A minibinder for the chemotaxis protein CheW

The target was CheW from Xanthomonadales, an adaptor that couples bacterial chemoreceptors to the kinase CheA.

Target sequence: MTGTAPDDRSTWLGFSLKGQRYAVSLAAVREVIRPGDITPVPGAPHDVLGIVNLRGQIVPVLDGRRRFGLEGQVDEQHADGQRVIVFDDAGSVVGMRIDLIGDMLQLDTSEVSPPPPGRAERRDDPVSGVVTRDDGFIALVDVPRLCRA

Starting binder, 69 residues: PVGPVERWVVEPQPDGALRVLLLDLAAQLEVPAADGRYTRPFRHRGRLYEATFDVRDRDVVSVRYRRLQ

This is the structural model for those sequences.
């Protein structure tokens, strides 16, 4: 009866912003690049750093700290470790600059708790859930919400 | 199957090692940062594989994999 349990375990890619731990479904990750060559766009929304050209495709790049409301004191020791995670959600391709790439994680739906009530008040909040680990919690990021303007 | 790995991420670690994420294989492995060639076993979808890493200048310049058994 090895097939009776649902196979809802999935791989997530961990990352951090200002010491806070997050994860996205690995299935939504197109690639991870270094944050060089982001071209600023005058008049862009405050959480948009600019665009990159990925093999002929223009991809907007969000500032992860600003997108998640984590502005404030900048941790300069993370500058060399910063990356851009490039997401692909049904043809919507968006990058997001993050402080550090974390570990890959295996998760199933039974581990997921709802986000804290304060976060649910923001309509554009990309956090869809939380998982608890021995060393803290990890906020799960819903890529479709992240990609909506 | 055997072949090159197309997408990987290299994250230097505080202890001097390189943590390497193989995105297509959902695998995370660690190799030394010293120039050289290293092999590491990993499992993917219940099968055992071996990844081969070429490291130069504290970076991973190629990754290949093959199925074991």
């Amino acid at each position: 009866m090895t097939g009776t349990a649902p196979d809802d375990r999935s791989t997530w890619l961990g990352f951090s912003l200002k010491g806070q731990r997050y994860a996205v479904s690995l299935a939504a990750v197109r690639e991870v690049i270094r944050p060089g060559d982001i071209t600023p766009v005058p008049g862009a929304p405050h959480d948009v750093l600019g665009i990159v050209n990925l093999r002929g495709q223009i991809v907007p790049v969000l500032d992860g700290r600003r997108r998640f409301g984590l502005e404030g004191q900048v941790d300069e020791q993370h500058a060399d470790g910063q990356r851009v995670i490039v997401f692909d959600d049904a043809g919507s391709v968006v990058g997001m600059r993050i402080d550090l790439i974390g570990d890959m994680l295996q998760l199933d739906t039974s581990e997921v708790s709802p986000p804290p009530p304060g976060r649910a008040e923001r309509r554009d909040d990309p956090v869809s859930g939380v998982v608890t680990r021995d060393d803290g919690f990890i906020a799960l990021v819903d890529v479709p919400r992240l990609c909506r303007a | 199957p055997v072949g090159p790995v197309e997408r990987w991420v290299v994250e230097p670690q505080p202890d001097g090692a390189l943590r390497v994420l193989l995105l297509d294989l959902a695998a995370q492995l660690e190799v030394p940062a010293a120039d050289g060639r290293y092999t590491r076993p990993f499992r993917h979808r219940g099968r055992l594989y071996e990844a081969t890493f070429d490291v130069r200048d504290r970076d991973v310049v190629s990754v290949r994999y093959r199925r074991l058994q």

The site lay mainly on the target's strands, with hydrophobic Val32, Ile101 and Met104 among charged Arg30, Glu31, Arg83 and Asp103. Structures and outcomes alike were computed, and none was measured. Each mutant of the binder was compared with the reference, the best design up to that point.

1. Leu22→Asp altered a residue on the binder's second strand that only grazed target Met104. It left the binder predicted to bind more weakly. Asp22 still grazed Met104, but the pose shifted: binder Val5 gained packing against target Glu31 and Arg55, while binder Arg7 lost its hydrogen bond to the backbone of target Val29. That exchange may have been unfavorable.

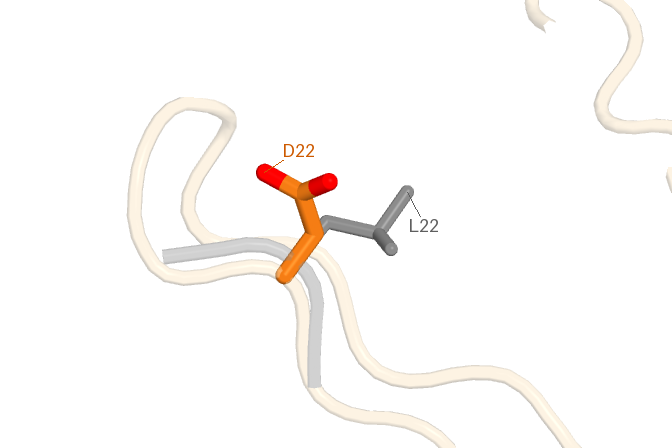
Leu22→Asp, with the old side chain gray and the new one orange; target residues, blue in these close-ups, are too distant to be drawn here. Dashes in these pictures mark polar contacts in a single prediction; the text follows the consensus of the predictions, so the two can differ.

2. Ala26→Gly removed a third-strand methyl group that rested against target Thr11. For predicted binding, this was beneficial, and the mutant became the reference. Gly26 lay in light contact with target Thr11, Leu26, Met104 and Gln106. Having no side chain perhaps let the strand settle more comfortably against them.

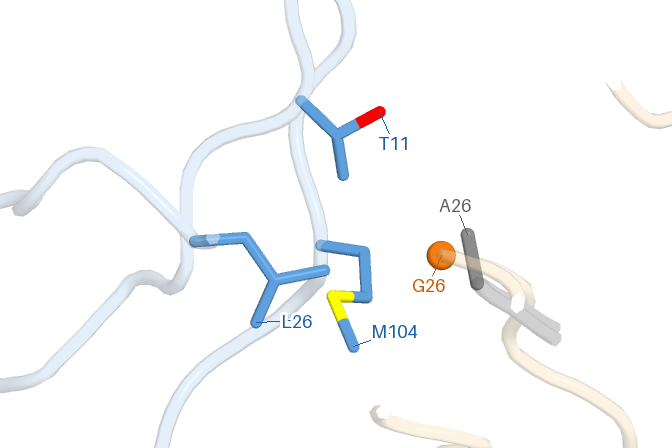
Ala26→Gly with target Thr11, Leu26 and Met104.

3. Arg19→His replaced a second-strand residue that hydrogen-bonded to the backbone of target Ile101 and Gly102 and formed a salt bridge with Asp103. With histidine there, predicted affinity fell. His19 merely brushed Asp103, probably because this shorter, mostly uncharged side chain could not span all three partners.

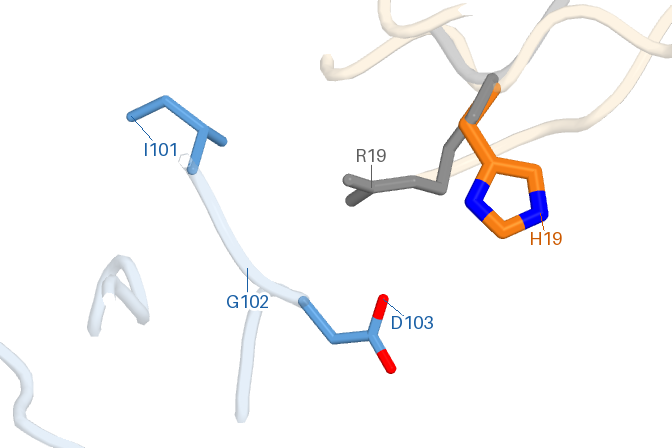
Arg19→His with target Ile101, Gly102 and Asp103.

4. Glu6→Arg + Leu22→Asp changed a loop residue with no steady target contact and the leucine that grazed target Met104. On this prediction, the pair made binding stronger, and both were carried forward. Arg6 lightly touched target Glu31, and Asp22 grazed target Leu26 and Met104. Binder Val5 gained packing against target Glu31, and binder Leu23 against target Leu26 and Val29. A positive charge near Glu31 may have helped, but Arg6 was never tested alone, and Asp22 now had Gly26 in the same binder, unlike in mutant 1.

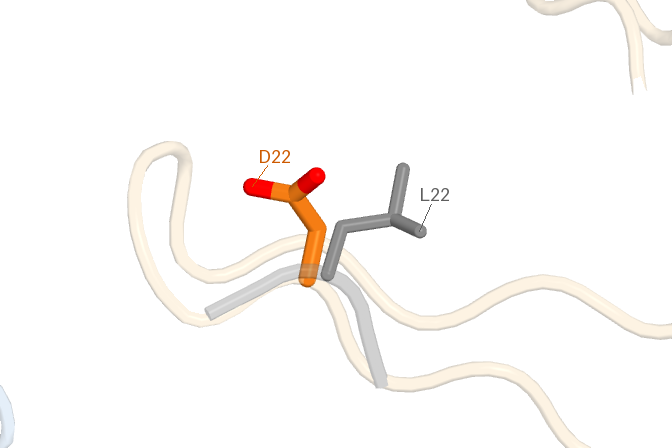
Leu22→Asp, with no target residue near enough to draw.

5. Gly3→Tyr + Asp22→Leu + Gly26→Ala changed a loop glycine that brushed target Arg55 and restored two starting residues at positions in light contact with target Leu26 and Met104. They left a much weaker predicted binder. It adopted a different pose, in which none of the three made steady contact. Undoing Gly26 plausibly contributed, though the effects could not be separated.

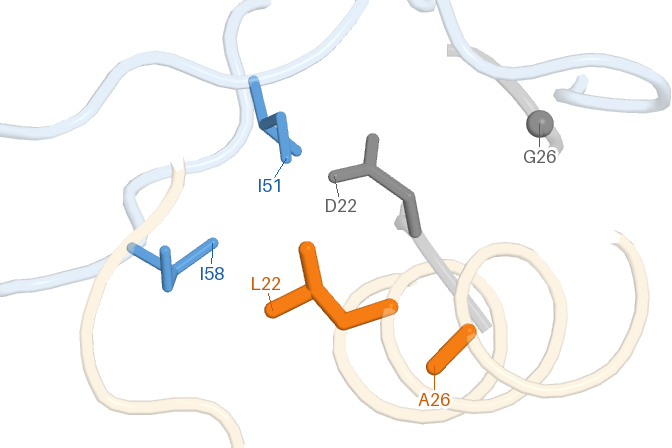
Gly26→Ala and Asp22→Leu with target Ile51 and Ile58, the old binder laid onto the new pose.

6. Pro1→Glu + Val2→Gln + Gln28→Met replaced two terminal residues that grazed target Arg55 and a third-strand glutamine hydrogen-bonded to target Asp103 and the Met104 backbone. As far as modelled binding went, the set was detrimental. Glu1 made no steady contact, while Gln2 bonded to the backbone of target Asn53 and Arg55 and lay against Leu54. Met28 packed against Asp103 and Met104 without hydrogen bonds, and binder Arg19 lost its bond to target Ile101. These losses apparently outweighed the gains near the terminus.

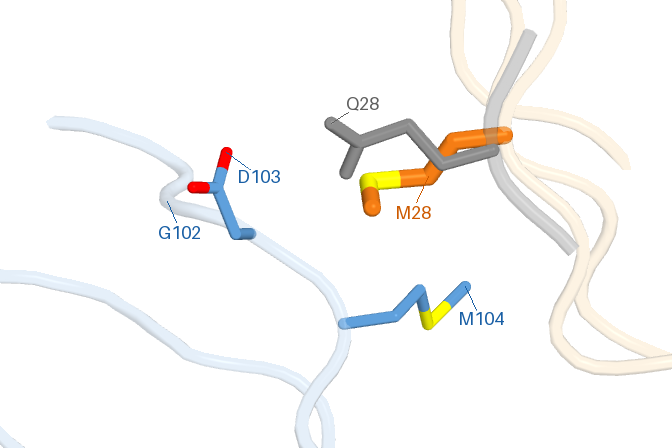
Gln28→Met with target Gly102, Asp103 and Met104.

7. Arg6→Asn + Arg19→His + Leu23→Phe altered the light contact with target Glu31, the bonds to target Ile101, Gly102 and Asp103, and a loop leucine nestled against target Leu26, Val29 and Glu31. In a binder carrying all three, expected affinity dropped steeply. No reliable pose emerged. His19 had already been unfavorable alone, and the others may have compounded it.

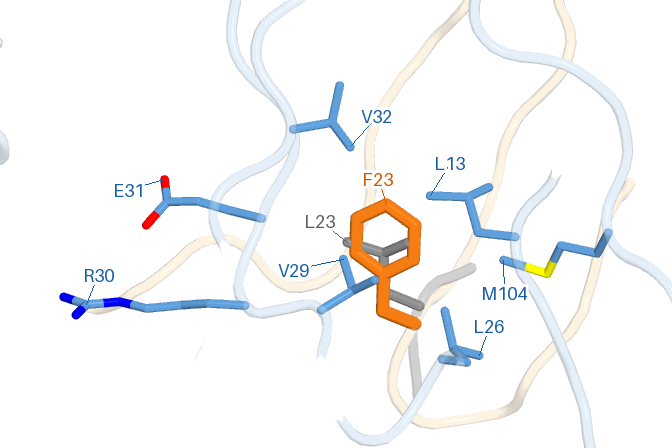
Leu23→Phe amid target Leu13, Leu26, Val29, Arg30, Glu31, Val32 and Met104.

8. Arg7→Glu + Glu11→Ala removed a loop arginine bonded to the backbone of target Val29 and Arg30, and a first-strand glutamate that paired with target Arg83 and lay against Ile101. The prediction was for far weaker binding. The model could not place the binder with confidence. Glutamate cannot donate hydrogen bonds as arginine does, and alanine cannot form a salt bridge, so either loss could have mattered.

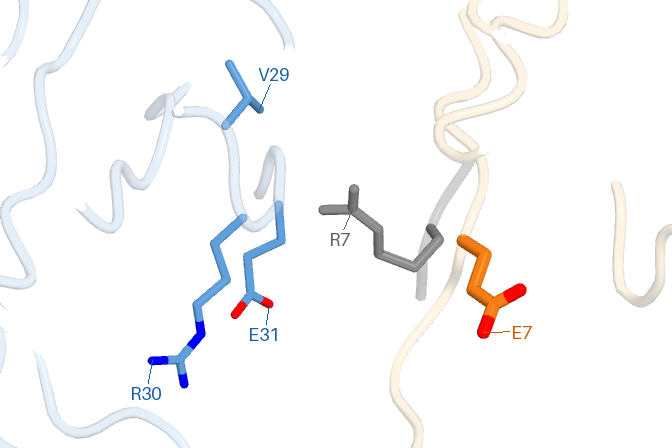
Arg7→Glu laid onto the reference pose, with target Val29, Arg30 and Glu31.

9. Arg7→Asp + Glu11→Tyr changed the same partners of the target's Val29–Arg30 backbone and Arg83. This left the binder far weaker in the prediction, again without a dependable pose. Both double mutants put an acid close to target Glu31 and removed one from beside Arg83, suggesting a charge mismatch at one or both positions.

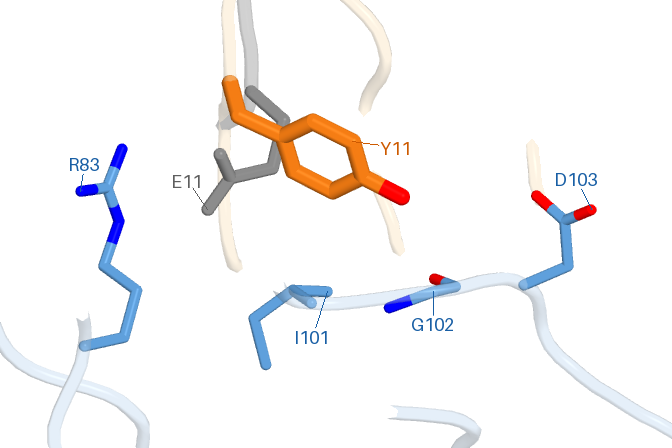
Glu11→Tyr laid onto the reference pose, with target Arg83, Ile101, Gly102 and Asp103.

10. Gly3→Arg added a long, positive side chain where the binder brushed target Arg55. For computed binding, it was severely detrimental. Arg3 also just brushed Arg55, so the contacts did not explain the drop. The loop may have needed glycine's flexibility, which Tyr3 in mutant 5 also lacked.

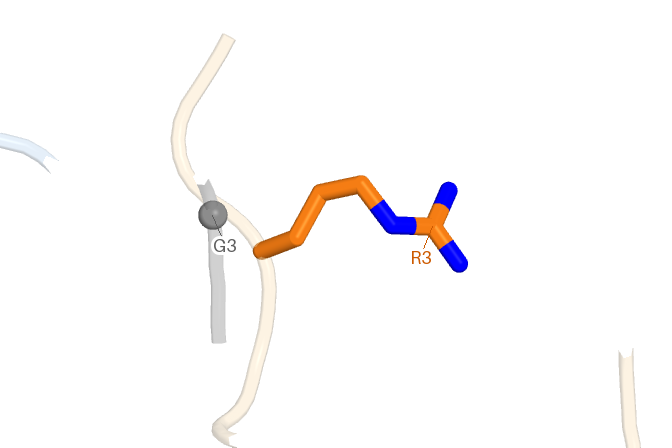
Gly3→Arg, the old binder laid onto the new pose, with no target residue within drawing range.

11. Leu23→Met exchanged the branched side chain lying against target Leu26, Val29 and Glu31 for an unbranched one. With methionine, predicted affinity declined. Met23 kept Leu26 and Glu31 but no longer packed against Val29, suggesting that leucine's shape suited this patch better.

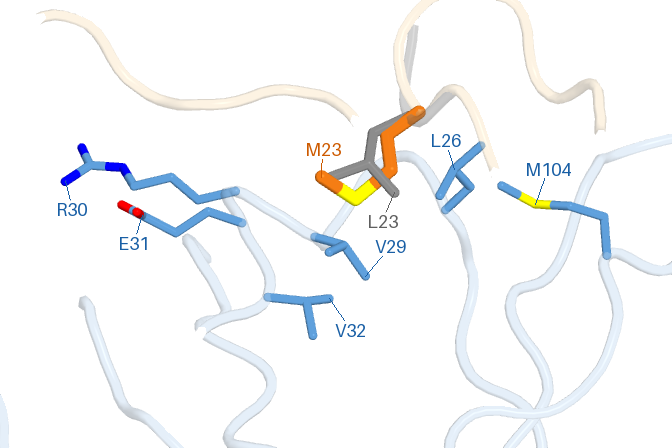
Leu23→Met amid target Leu26, Val29, Arg30, Glu31, Val32 and Met104.

12. Val9→Trp + Gln28→Tyr put aromatic rings in place of a first-strand valine that rested on target Val32 and the glutamine bonded to target Asp103 and Met104. On this prediction, they made binding much weaker. No trustworthy pose was found. Either ring might have been too bulky for closely apposed strands.

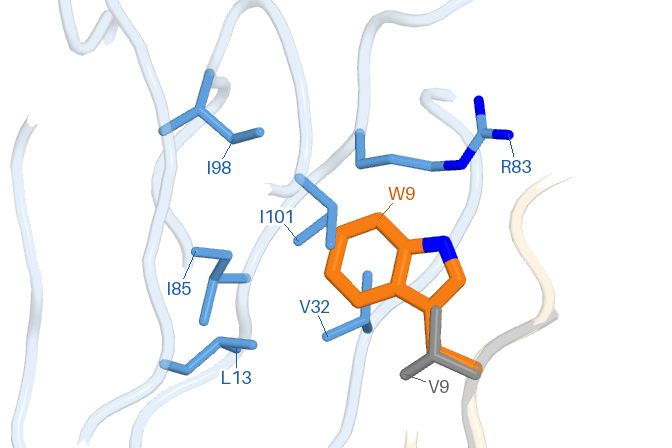
Val9→Trp laid onto the reference pose, with target Leu13, Val32, Arg83, Ile85, Ile98 and Ile101.

13. Leu21→Glu introduced a charge where the binder's second strand packed against target Met104. It left a far weaker predicted binder, with no convincing pose. The likely cost was that of forcing a carboxylate, which prefers water, onto a hydrophobic surface.

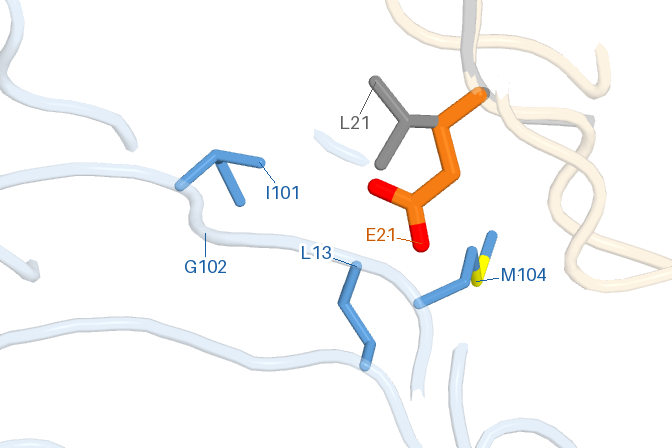
Leu21→Glu laid onto the reference pose, with target Leu13, Ile101, Gly102 and Met104.

14. Asp22→Lys + Gln28→Val replaced the aspartate grazing target Leu26 and Met104 and the glutamine bonded to Asp103 and Met104. For modelled binding, the pair was strongly detrimental. Lys22 only grazed Met104, and Val28 packed against it without hydrogen bonds. Binder Arg19 lost its bond to target Ile101, and binder Leu23 its packing on target Val29. Arg19 had suffered likewise in mutant 6, hinting that Gln28 supported it.

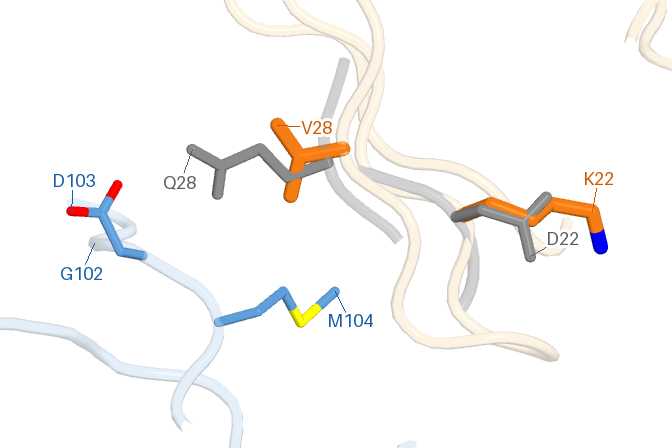
Gln28→Val and Asp22→Lys with target Gly102, Asp103 and Met104.

15. Pro12→Trp enlarged a first-strand residue that lightly touched target Arg83. With tryptophan in place, expected affinity fell. Trp12 found no steady contact. So small a change in contacts explained little, although proline may have helped set the strand's shape.

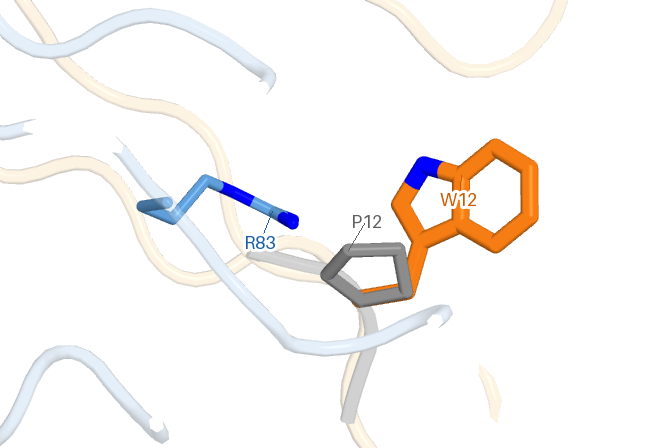
Pro12→Trp with target Arg83.

16. Pro1→Gln + Gly26→Pro + Val63→Ala changed the terminus near target Arg55, the glycine near target Thr11, Leu26, Met104 and Gln106, and a sixth-strand residue without steady contact. The prediction was for much weaker binding. The pose shifted, none of the new residues held a contact, and binder Leu23 lost its packing against target Leu26, Val29 and Glu31. Rigid Pro26 may have distorted the adjoining loop, though it was not tested alone.

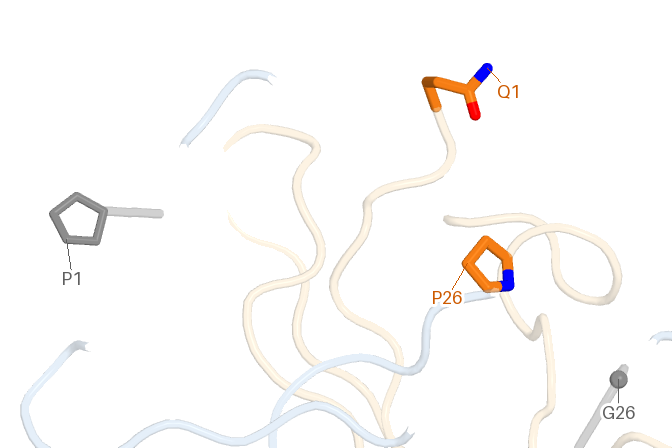
Gly26→Pro and Pro1→Gln, the old binder laid onto the new pose, with no target residue close enough to draw.

17. Gly3→Tyr + Arg19→Phe + Leu21→Ser replaced residues touching, respectively, target Arg55, the Ile101–Asp103 stretch and Met104. They left the binder predicted to bind far more weakly, and its pose was uncertain. Each position had already responded poorly to a single replacement, so all three could have contributed.

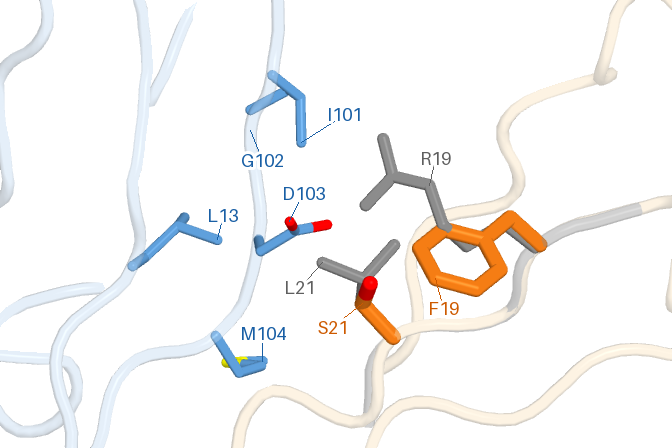
Arg19→Phe and Leu21→Ser laid onto the reference pose, with target Leu13, Ile101, Gly102, Asp103 and Met104.

18. Glu11→Gln neutralized the side chain that formed a salt bridge with target Arg83 and lay against Ile101. For predicted binding, this was detrimental. Gln11 kept the Ile101 packing and bonded to its backbone, but the salt bridge was gone. A negative charge near Arg83 seemed worth more than the new hydrogen bond.

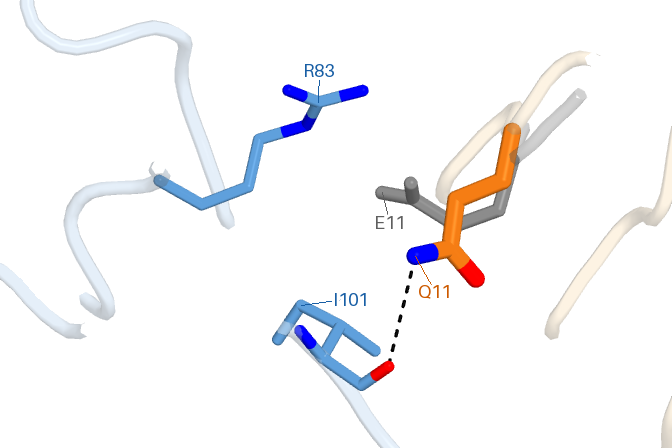
Glu11→Gln with target Arg83 and Ile101.

19. Val2→Trp + Glu11→Asp + Phe53→Leu changed the valine grazing target Arg55, the glutamate paired with target Arg83, and a fifth-strand residue with no steady contact. With all three, predicted affinity rose, and they were retained. Trp2 packed against Arg55, as aromatic rings often do with arginine. Asp11 kept the charge but only brushed Arg83 and Ile101, so the salt bridge itself was dispensable here. Leu53 made no steady contact. Binder Val10 regained a backbone hydrogen bond to Arg83, seen in the starting design, and binder Arg45 packed against target Asp7. No single replacement could be credited.

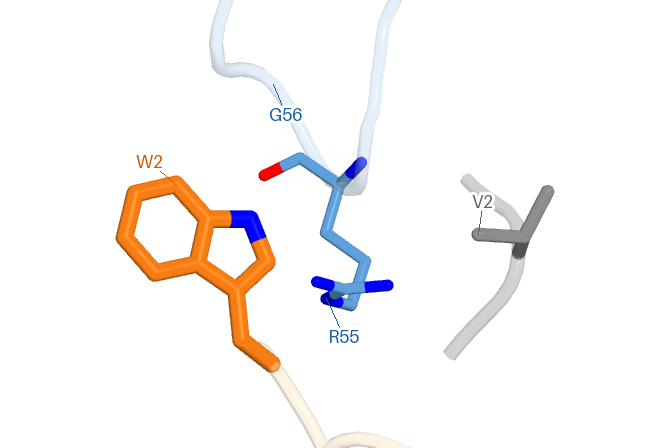
Val2→Trp with target Arg55 and Gly56, the old binder laid onto the new pose.

Mutant 19 was the best overall, with a confidently modelled interface and far stronger predicted binding than the starting design. It carried Val2→Trp + Glu6→Arg + Glu11→Asp + Leu22→Asp + Ala26→Gly + Phe53→Leu.

Final binder: PWGPVRRWVVDPQPDGALRVLDLDLGAQLEVPAADGRYTRPFRHRGRLYEATLDVRDRDVVSVRYRRLQ

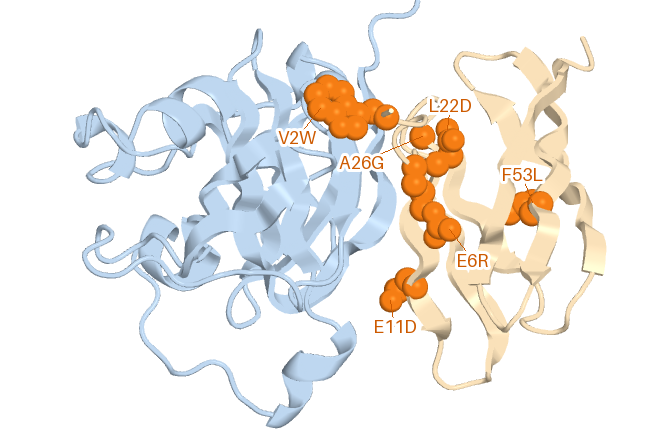
The final complex, target pale blue and binder pale orange, with side chains that differ from the start as orange spheres.

The predictions favored a binder with hydrogen-bond donors facing the target's exposed backbone: Arg7 at target Val29 and Arg30, Arg19 at target Ile101, Gly102 and the Asp103 side chain, and Gln28 at target Asp103 and Met104. They favored aliphatic packing by binder Val9 on target Val32, Leu21 on target Met104, and Leu23 on target Leu26, Val29 and Glu31. Glycine suited binder positions 3 and 26, and an acid suited position 11, near target Arg83. Binder Trp2 and Arg6 gained support only in combinations, as did the evidence for keeping Arg7, Val9 and Gln28. The changes to avoid, on these predictions, were a charge at binder position 21, side chains in place of either glycine, loss of the donors, and added bulk at positions 9, 12 and 28.